The binder covered a patch of a RING-type domain-containing protein from the nematode family Panagrolaimidae, where a short loop ran into an acidic strand and a helix lay alongside. The patch offered exposed backbone, carboxylates and nonpolar side chains to the three binding loops (CDRs) of a 126-residue nanobody.

Target sequence: MPDCQLVTCGICYDEMEAKKGVATVECGHIFDKECMEQYVEHARQQIQMRYHDTDDEDRPQLEMRVPCPICRTPLEDDQFESPEKH

Starting nanobody: DVQLVESGGGLVQAGGSLRLSCAASGFTSDRLPMYWGRQAPGKGREWVSGISYRGTRIAYASSVKGRFTISRDNAKNTLYLQMNNLKPEDTALYYCVKDGFGGRGLYGYFNEGDYWGQGTQVTVSS

The predicted pose of the binder on its target:
């Protein structure tokens, strides 16, 4: 049997099989797929609240991309890859 | 609204046991590690223990390892700390802490984005 690679989720901090995870292309950090989905939904809600609370003249300066939970690097939508790519 | 409420503290003789509980409510994201911290009189806050969301990873400060056991029940949104063989130096206000997406791992740190309860007092007499 091939060995399963275990990785740690950067959100829930549990170990998981790498095939259940995603890695960010921008910074290479690894997360459980379900944890990342929940985080992204939460982060988008926070970003929208900030947008609504910001004057129109300042809105172009706002970062609207979701930040990486670990390093805060802005993440592009749909730019994830498999942690197994090692 | 986000709320962490600790209970189970009290006065106990050295060598005794206590079990702390922390009820969590109001969180929109629940797949986060949780921690116990404490603050003794005249000292800064000390990280005591941490547990991952599913409990596959657990960490303890060296001062409590072997005596304290962290656990959580996600169905009840409750965090626990079983404290055995208590010592006078364990006297402190004990806080329940939930990670605020700080990216720091389980061991050793708190940050400004974490959520804190009000604490429950543990006093250990000699």
């Amino acid at each position: 049997m091939p060995d399963c690679q275990l990785v740690t989720c950067g959100i829930c901090y549990d170990e998981m099989e790498a095939k259940k995870g995603v890695a960010t292309v921008e910074c290479g950090h690894i997360f459980d797929k379900e944890c990342m989905e929940q985080y992204v939904e939460h982060a988008r809600q926070q970003i929208q609240m900030r947008y609504h609370d910001t004057d129109d003249e300042d809105r172009p300066q706002l970062e609207m991309r979701v930040p990486c939970p670990i390093c805060r690097t802005p993440l592009e939508d749909d730019q994830f890859e498999s942690p197994e790519k090692h | 609204d986000v709320q962490l409420v600790e209970s189970g503290g009290g006065l106990v003789q050295a060598g005794g046991s206590l079990r702390l509980s922390c009820a969590a409510s109001g969180f929109t994201s629940d797949r986060l590690p949780m921690y116990w911290g404490r603050q003794a009189p005249g000292k800064g806050r000390e990280w005591v223990s941490g547990i991952s969301y599913r409990g596959t990873r657990i960490a303890y400060a060296s001062s409590v390892k072997g005596r304290f056991t962290i656990s959580r029940d996600n169905a009840k949104n409750t965090l626990y700390l079983q404290m055995n063989n208590l010592k006078p130096e364990d006297t402190a206000l004990y806080y329940c802490v939930k990670d605020g997406f700080g990216g720091r791992g389980l061991y050793g740190y708190f940050n400004e984005g974490d959520y804190w309860g009000q604490g429950t007092q543990v006093t250990v007499s000699s």

Residues are numbered sequentially along each chain, not by an antibody scheme. All structures and binding outcomes were predictions drawn from a modelled interface, not measurements.

At the start, the binder's CDR1 lay against the target helix bearing Glu34, Gln38 and His42. CDR2 followed the target's Cys12 to Glu15, while CDR3 reached both the helix and the target's Ile11 and Tyr13. Every edit was made in the binder, on the best design so far, called the parent sequence.

## Round 1: T56Y and L106F

The T56Y and L106F substitutions were predicted to reduce affinity for the target. Thr56 in CDR2 had hydrogen-bonded to the target's Asp14 and the backbone of Glu15, while Leu106 in CDR3 rested against Tyr13. The variant could not be placed reliably, so its contacts were unknown, but either ring may have been too bulky.

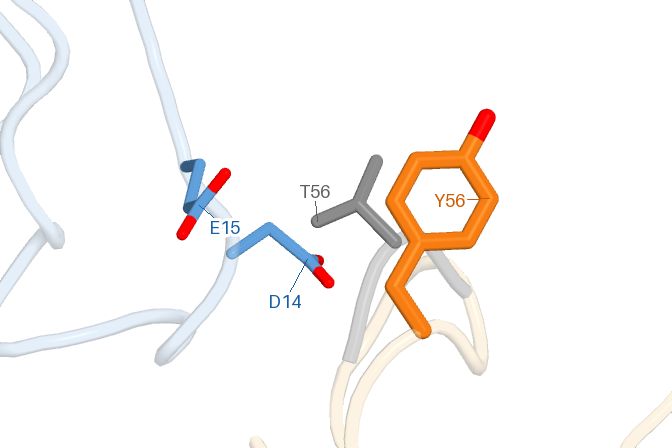
T56Y beside the target's Asp14 and Glu15, with the old side chain gray, the new one orange and target residues blue. Only one of the repeated predictions is pictured each time, with dashes for its possible hydrogen bonds; the description keeps to bonds found in a majority of the models.

## Round 2: T56K, F101Y and R104G

After T56K, F101Y and R104G, the binder was expected to bind far more loosely. Phe101 in CDR3 had nestled against the target's Ile11, Tyr39 and His42, whereas Arg104 had no lasting partner. No dependable complex emerged. Lysine might seem suited to acidic Asp14, but it probably could not reproduce threonine's short-range hydrogen bonds.

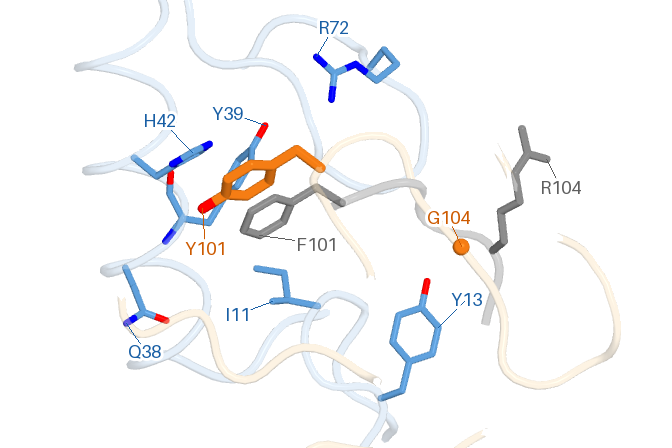
F101Y and R104G, overlaid on the parent's pose, near the target's Ile11, Tyr13, Tyr39 and His42.

## Round 3: G102D and G105F

Incorporating G102D and G105F lowered predicted affinity. These CDR3 glycines had only grazed the target, at Pro69 and Tyr13 respectively, and the variant's position was uncertain. Glycine permits backbone turns that other residues resist, so the loop may have lost a useful shape.

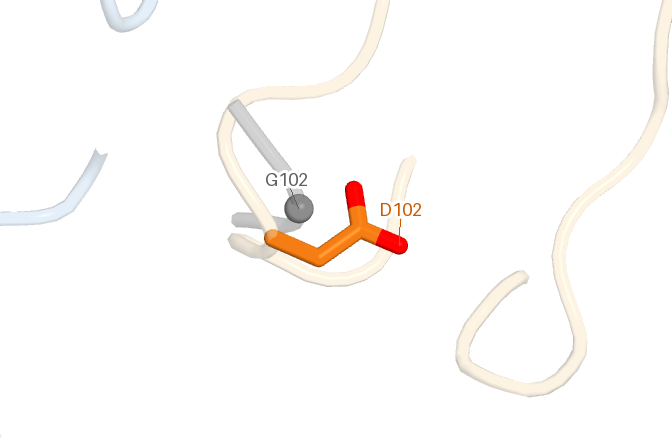
G102D, with no target residue near enough to be drawn.

## Round 4: L32Y and R104L

The L32Y and R104L substitutions sharply reduced predicted affinity, leaving no trustworthy binding geometry. Leu32 in CDR1 had merely brushed the target's Ile11, and Arg104 had no regular contact. Such slight contacts did not explain the loss.

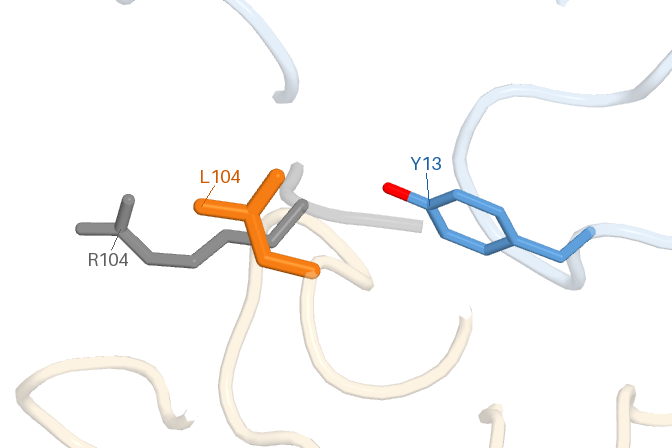
R104L, overlaid on the parent's pose, near the target's Tyr13.

## Round 5: S52F and R57S

After S52F and R57S, modelled binding was much weaker. Ser52 in CDR2 had fitted against the target's Tyr13 and Asp14 and hydrogen-bonded to the latter, while Arg57 skimmed the same strand. The new arrangement was unresolved, but phenylalanine lacks serine's hydroxyl and may also have crowded the strand.

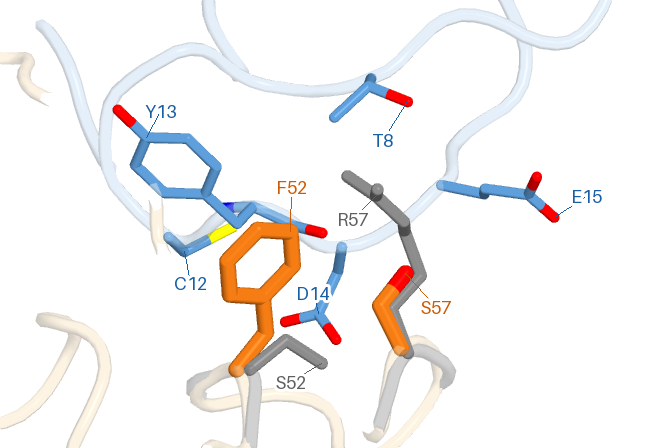
S52F and R57S, overlaid on the parent's pose, beside the target's Thr8 and Cys12 to Glu15.

## Round 6: T28N, P33L and F101G

Incorporating T28N, P33L and F101G was predicted to cut affinity steeply. In CDR1, Thr28 had hydrogen-bonded to the target's His42, and Pro33 had lain against Cys12 and Tyr13. The variant found no clear placement. Losing the Phe101 ring or proline's rigidity could each have contributed.

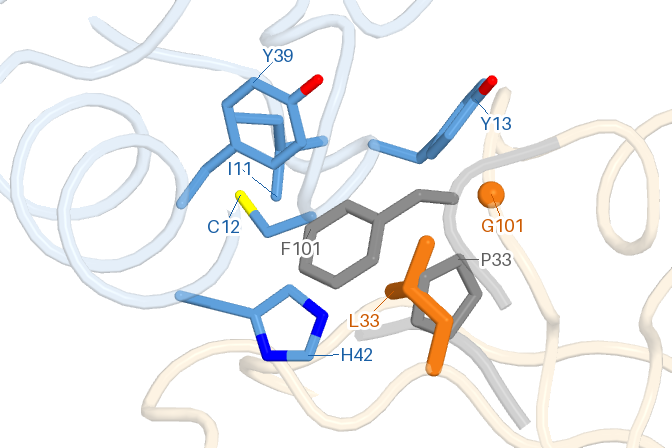
F101G and P33L, overlaid on the parent's pose, with the target's Ile11, Cys12, Tyr13, Tyr39 and His42.

## Round 7: S29H, G55H and F101L

The S29H, G55H and F101L substitutions reduced computed affinity. Ser29 in CDR1 had hydrogen-bonded to the target's Gln38, and the backbone of Gly55 in CDR2 to Asp14. With no reliable complex, the cause stayed open: histidine may have strained the CDR2 turn, or leucine may have matched the target's rings less well than Phe101 did.

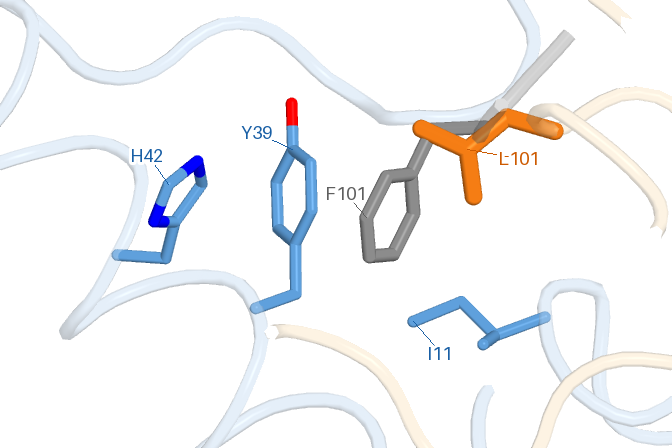
F101L among the target's Ile11, Tyr39 and His42.

## Round 8: S29F and F101Y

After S29F and F101Y, the binder was predicted to hold far more loosely, and its orientation became uncertain. Tyrosine preserved the ring at position 101, whereas phenylalanine at 29 removed the hydroxyl beside the target's Gln38. The latter was the more drastic chemical change, though it was not tested alone.

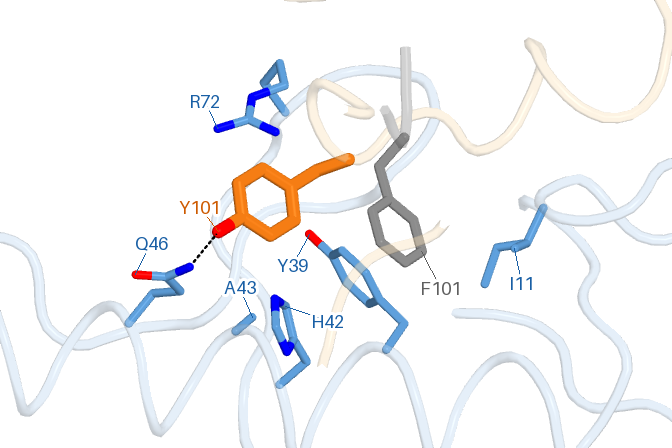
F101Y near the target's Ile11, Tyr39, His42 and Arg72.

## Round 9: R31S and R104K

Incorporating R31S and R104K weakened predicted binding. Arg31 in CDR1 had formed salt bridges with the target's Asp32 and Glu34 and stretched along Cys35 and Gln38. The variant's contacts could not be established, but serine has neither that charge nor that reach. It seemed a likelier cause than the conservative exchange at 104.

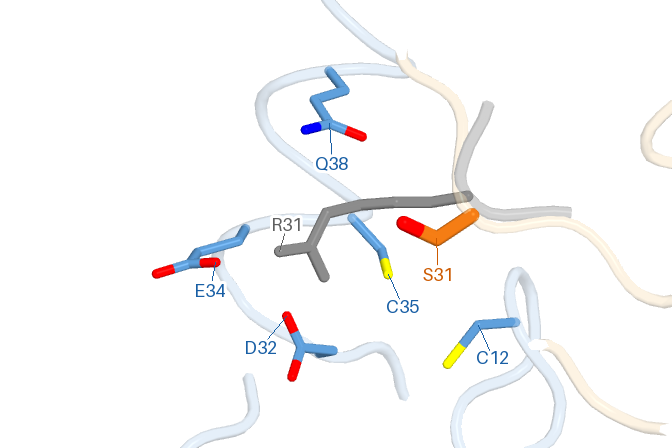
R31S facing the target's Asp32, Glu34, Cys35 and Gln38.

## Round 10: Y53G and T56S

The Y53G and T56S substitutions enhanced predicted affinity, and this variant became the parent sequence. Gly53 gave up tyrosine's packing against the target's Cys12 but kept the backbone hydrogen bonds to Cys12 and Asp14. Ser56 likewise retained threonine's hydrogen bonds to Asp14 and Glu15, with less packing. Elsewhere, the binder's Thr28 lost its bond to His42.

These losses did not account for the gain, and neither edit could be credited alone. The surviving bonds suggested that this part of CDR2 relied chiefly on its backbone and a small hydroxyl side chain.

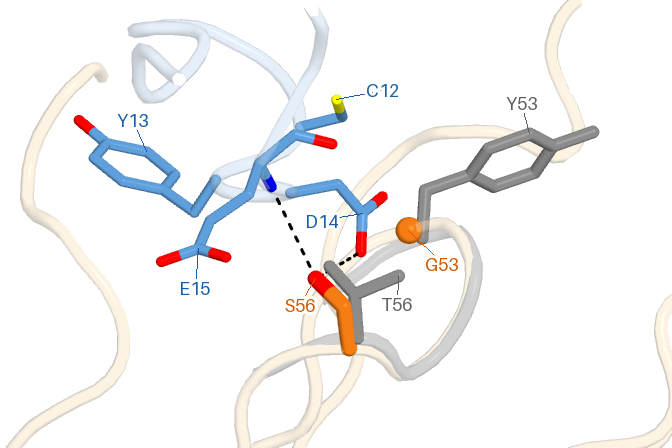
T56S and Y53G along the target's Cys12, Tyr13, Asp14 and Glu15.

## Round 11: G53Y, F101Y and R104Y

After G53Y, F101Y and R104Y, the binder was expected to bind much more loosely than the new parent sequence. Gly53 had bonded through its backbone, Phe101 had kept its nonpolar contacts, and Arg104 had lightly touched the target's Tyr13. The variant had no settled position, and these contacts singled out no cause.

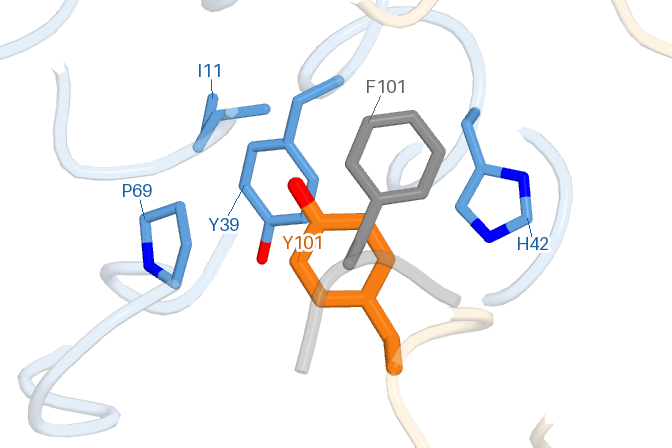
F101Y, overlaid on the parent's pose, near the target's Ile11, Tyr39, His42 and Pro69.

## Round 12: S56K and G105N

Incorporating S56K and G105N greatly lowered computed affinity and left the complex ill-defined. Ser56 had bonded to the target's Asp14 and Glu15, and the Gly105 backbone to Tyr13. As in round 2, lysine may have been too long for position 56, although a side chain at 105 could also have disturbed CDR3.

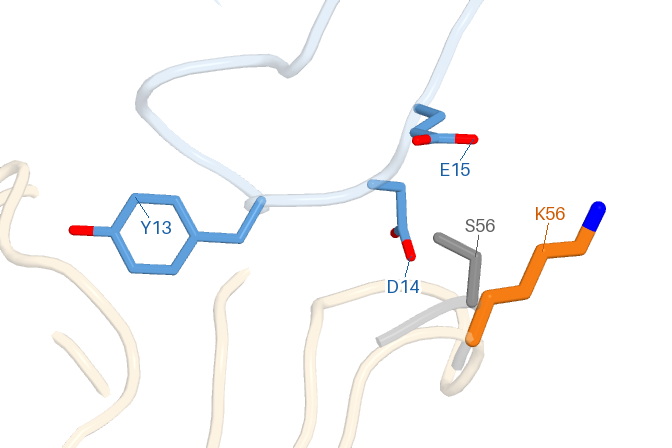
S56K beside the target's Tyr13, Asp14 and Glu15.

## Round 13: T28S, R54Y and G55N

The T28S, R54Y and G55N substitutions were predicted to reduce affinity severely. Thr28 no longer had a stable contact, but Arg54 in CDR2 had formed a salt bridge with the target's Asp14, which also accepted backbone hydrogen bonds from Arg54 and Gly55. No credible geometry resulted, perhaps because the charge and the turn were altered together.

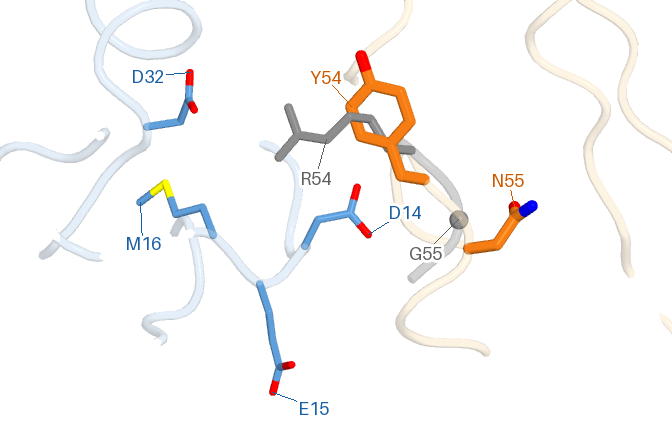
R54Y and G55N near the target's Asp14, Glu15, Met16 and Asp32.

## Round 14: P33L, G55S and R104Y

After P33L, G55S and R104Y, modelled binding was far weaker and the binder could not be positioned reliably. Pro33 had rested on the target's Cys12, Gly55 had bonded to Asp14, and Arg104 had brushed Tyr13. Proline and glycine both shape loops, so a distorted backbone was a plausible explanation.

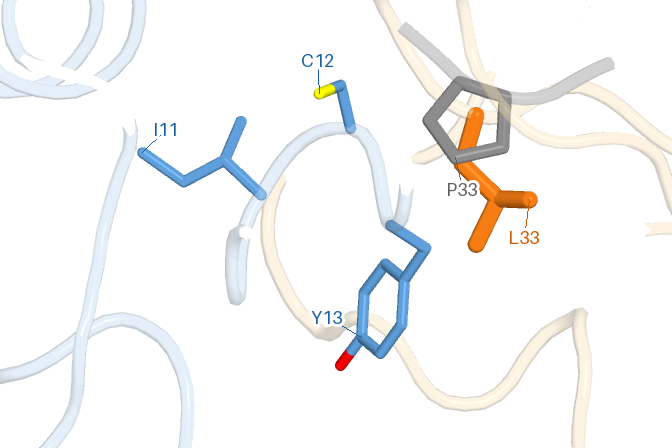
P33L beside the target's Ile11, Cys12 and Tyr13.

## Round 15: S29M, R54L and F101P

Incorporating S29M, R54L and F101P caused a large fall in predicted affinity. The edits removed the hydroxyl near the target's Gln38, the charge paired with Asp14, and the ring against Ile11, Tyr39 and His42. What replaced those contacts was unclear, and any of the losses could have mattered.

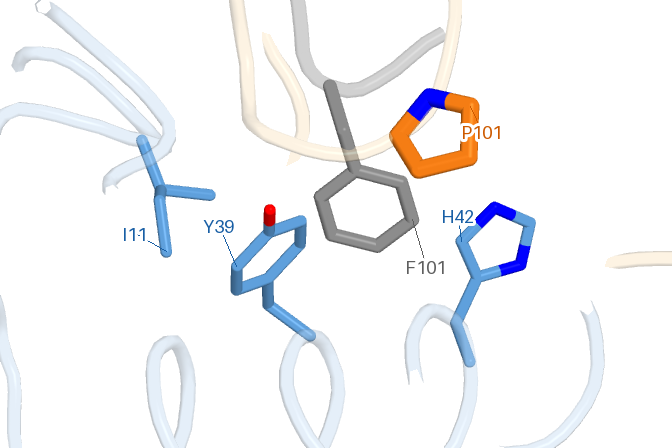
F101P, overlaid on the parent's pose, facing the target's Ile11, Tyr39 and His42.

## Round 16: S52K, R54G and F101G

The S52K, R54G and F101G substitutions strongly reduced expected affinity, with no convincing complex. Ser52 and Arg54 had both engaged the target's Asp14, and lysine at 52 evidently did not compensate for what was removed. Glycine at 101 presumably also left the surface around Tyr39 uncovered.

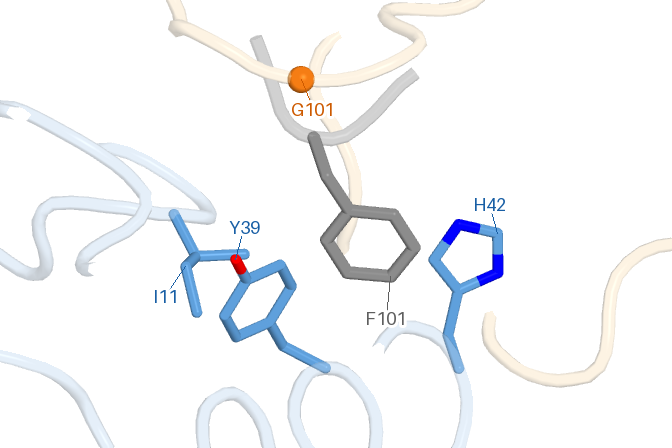
F101G, overlaid on the parent's pose, opposite the target's Ile11, Tyr39 and His42.

## Round 17: S52V and R57M

After S52V and R57M, the binder was predicted to bind much more weakly. Its placement was doubtful, but even compact valine could not supply Ser52's side-chain hydrogen bond to the target's Asp14. Arg57 had only skirted the strand, though losing its charge near an acidic surface may have added to the cost.

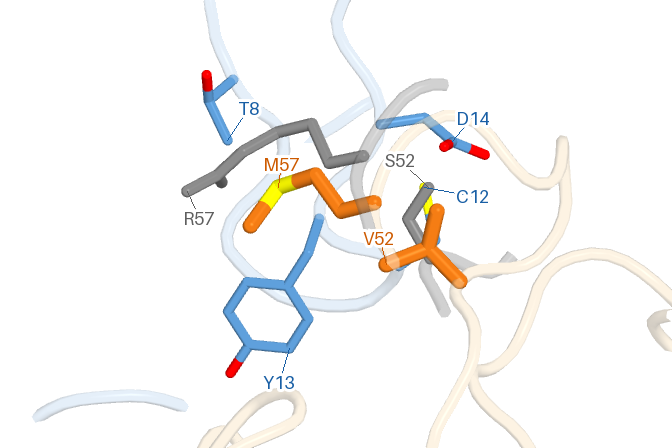
S52V and R57M with the target's Thr8, Cys12, Tyr13 and Asp14.

## Round 18: G53Y, F101Y and Y107E

Incorporating G53Y, F101Y and Y107E boosted predicted affinity greatly, and the variant became the parent sequence. Tyr53 regained its packing against the target's Cys12 and kept the backbone bonds. Tyr101 met Ile11, Tyr39 and His42 as phenylalanine had. Position 107 in CDR3 made no persistent contact before or after. In CDR1, Ser29 lost its hydrogen bond to Gln38, while Asp30 and the Arg31 backbone gained bonds to it and Arg31 settled against it.

Round 11 had shared both the parent sequence and the edits G53Y and F101Y. The opposite predictions therefore traced to keeping Arg104, introducing Glu107, or both. An indirect effect on the shape of CDR3 was possible, but the contacts did not establish one.

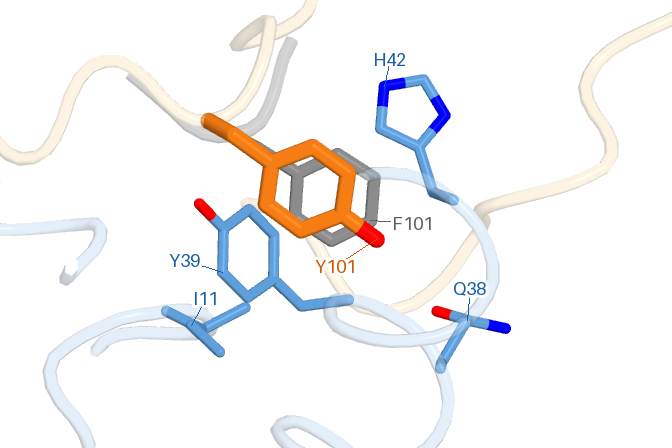
F101Y with the target's Ile11, Gln38, Tyr39 and His42.

## Round 19: S29A, S52R and S56Y

The S29A, S52R and S56Y substitutions reduced predicted affinity markedly. Ser29 had leaned against the target's Gln38, while Ser52 and Ser56 had both hydrogen-bonded to Asp14. The variant adopted no reliable arrangement, consistent with large side chains crowding the close fit around that aspartate.

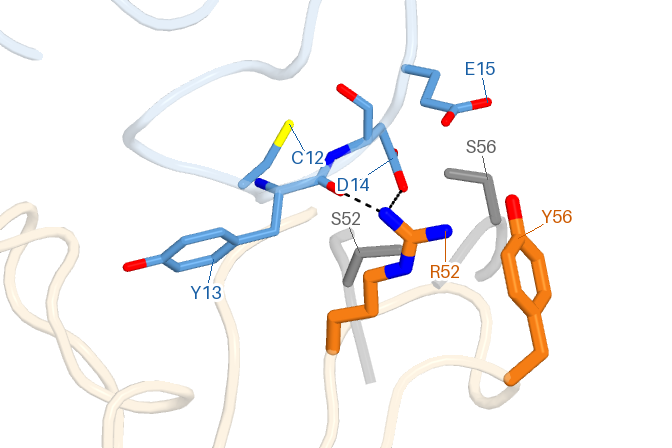
S52R and S56Y beside the target's Cys12, Tyr13, Asp14 and Glu15.

## What the target favored

The best design came from round 18 and differed from the start by T56S, F101Y and Y107E. It was predicted to bind far better than the starting nanobody, with moderate confidence in its interface.

Final nanobody: DVQLVESGGGLVQAGGSLRLSCAASGFTSDRLPMYWGRQAPGKGREWVSGISYRGSRIAYASSVKGRFTISRDNAKNTLYLQMNNLKPEDTALYYCVKDGYGGRGLEGYFNEGDYWGQGTQVTVSS

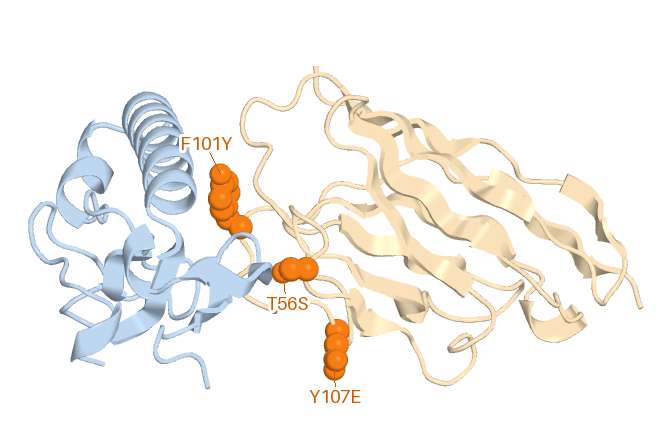
The final complex, with the target pale blue, the binder pale orange and side chains that differ from the start as orange spheres.

The predictions favored a CDR2 wrapped closely around the target's Asp14, with backbone hydrogen bonds from positions 53 to 56 and small hydroxyl side chains at 52 and 56. Position 53 accommodated glycine or tyrosine, both keeping the backbone bond to Cys12. Arg54 stayed against Asp14, although its salt bridge was absent from the final model, and Arg57 lay along Thr8 and Glu15.

Elsewhere, they favored an aromatic ring at binder position 101 against the target's Ile11, Tyr39 and His42, and a long, positive side chain at 31 for Asp32 and Glu34. The binder's Ser29 and Asp30 met Gln38, Pro33 covered Cys12 and Tyr13, and Leu106 and the backbone of residues 103 to 105 held Tyr13. Glu107 belonged to the best combination without having a direct partner.

The predictions disfavored variants with long or nonpolar replacements at 52 or 56, a nonaromatic residue at 101, or substitutions of Pro33, Arg54, Arg104 or the glycines at 55, 102 and 105. Because edits always came in groups, these were recurring or suggestive associations rather than isolated effects.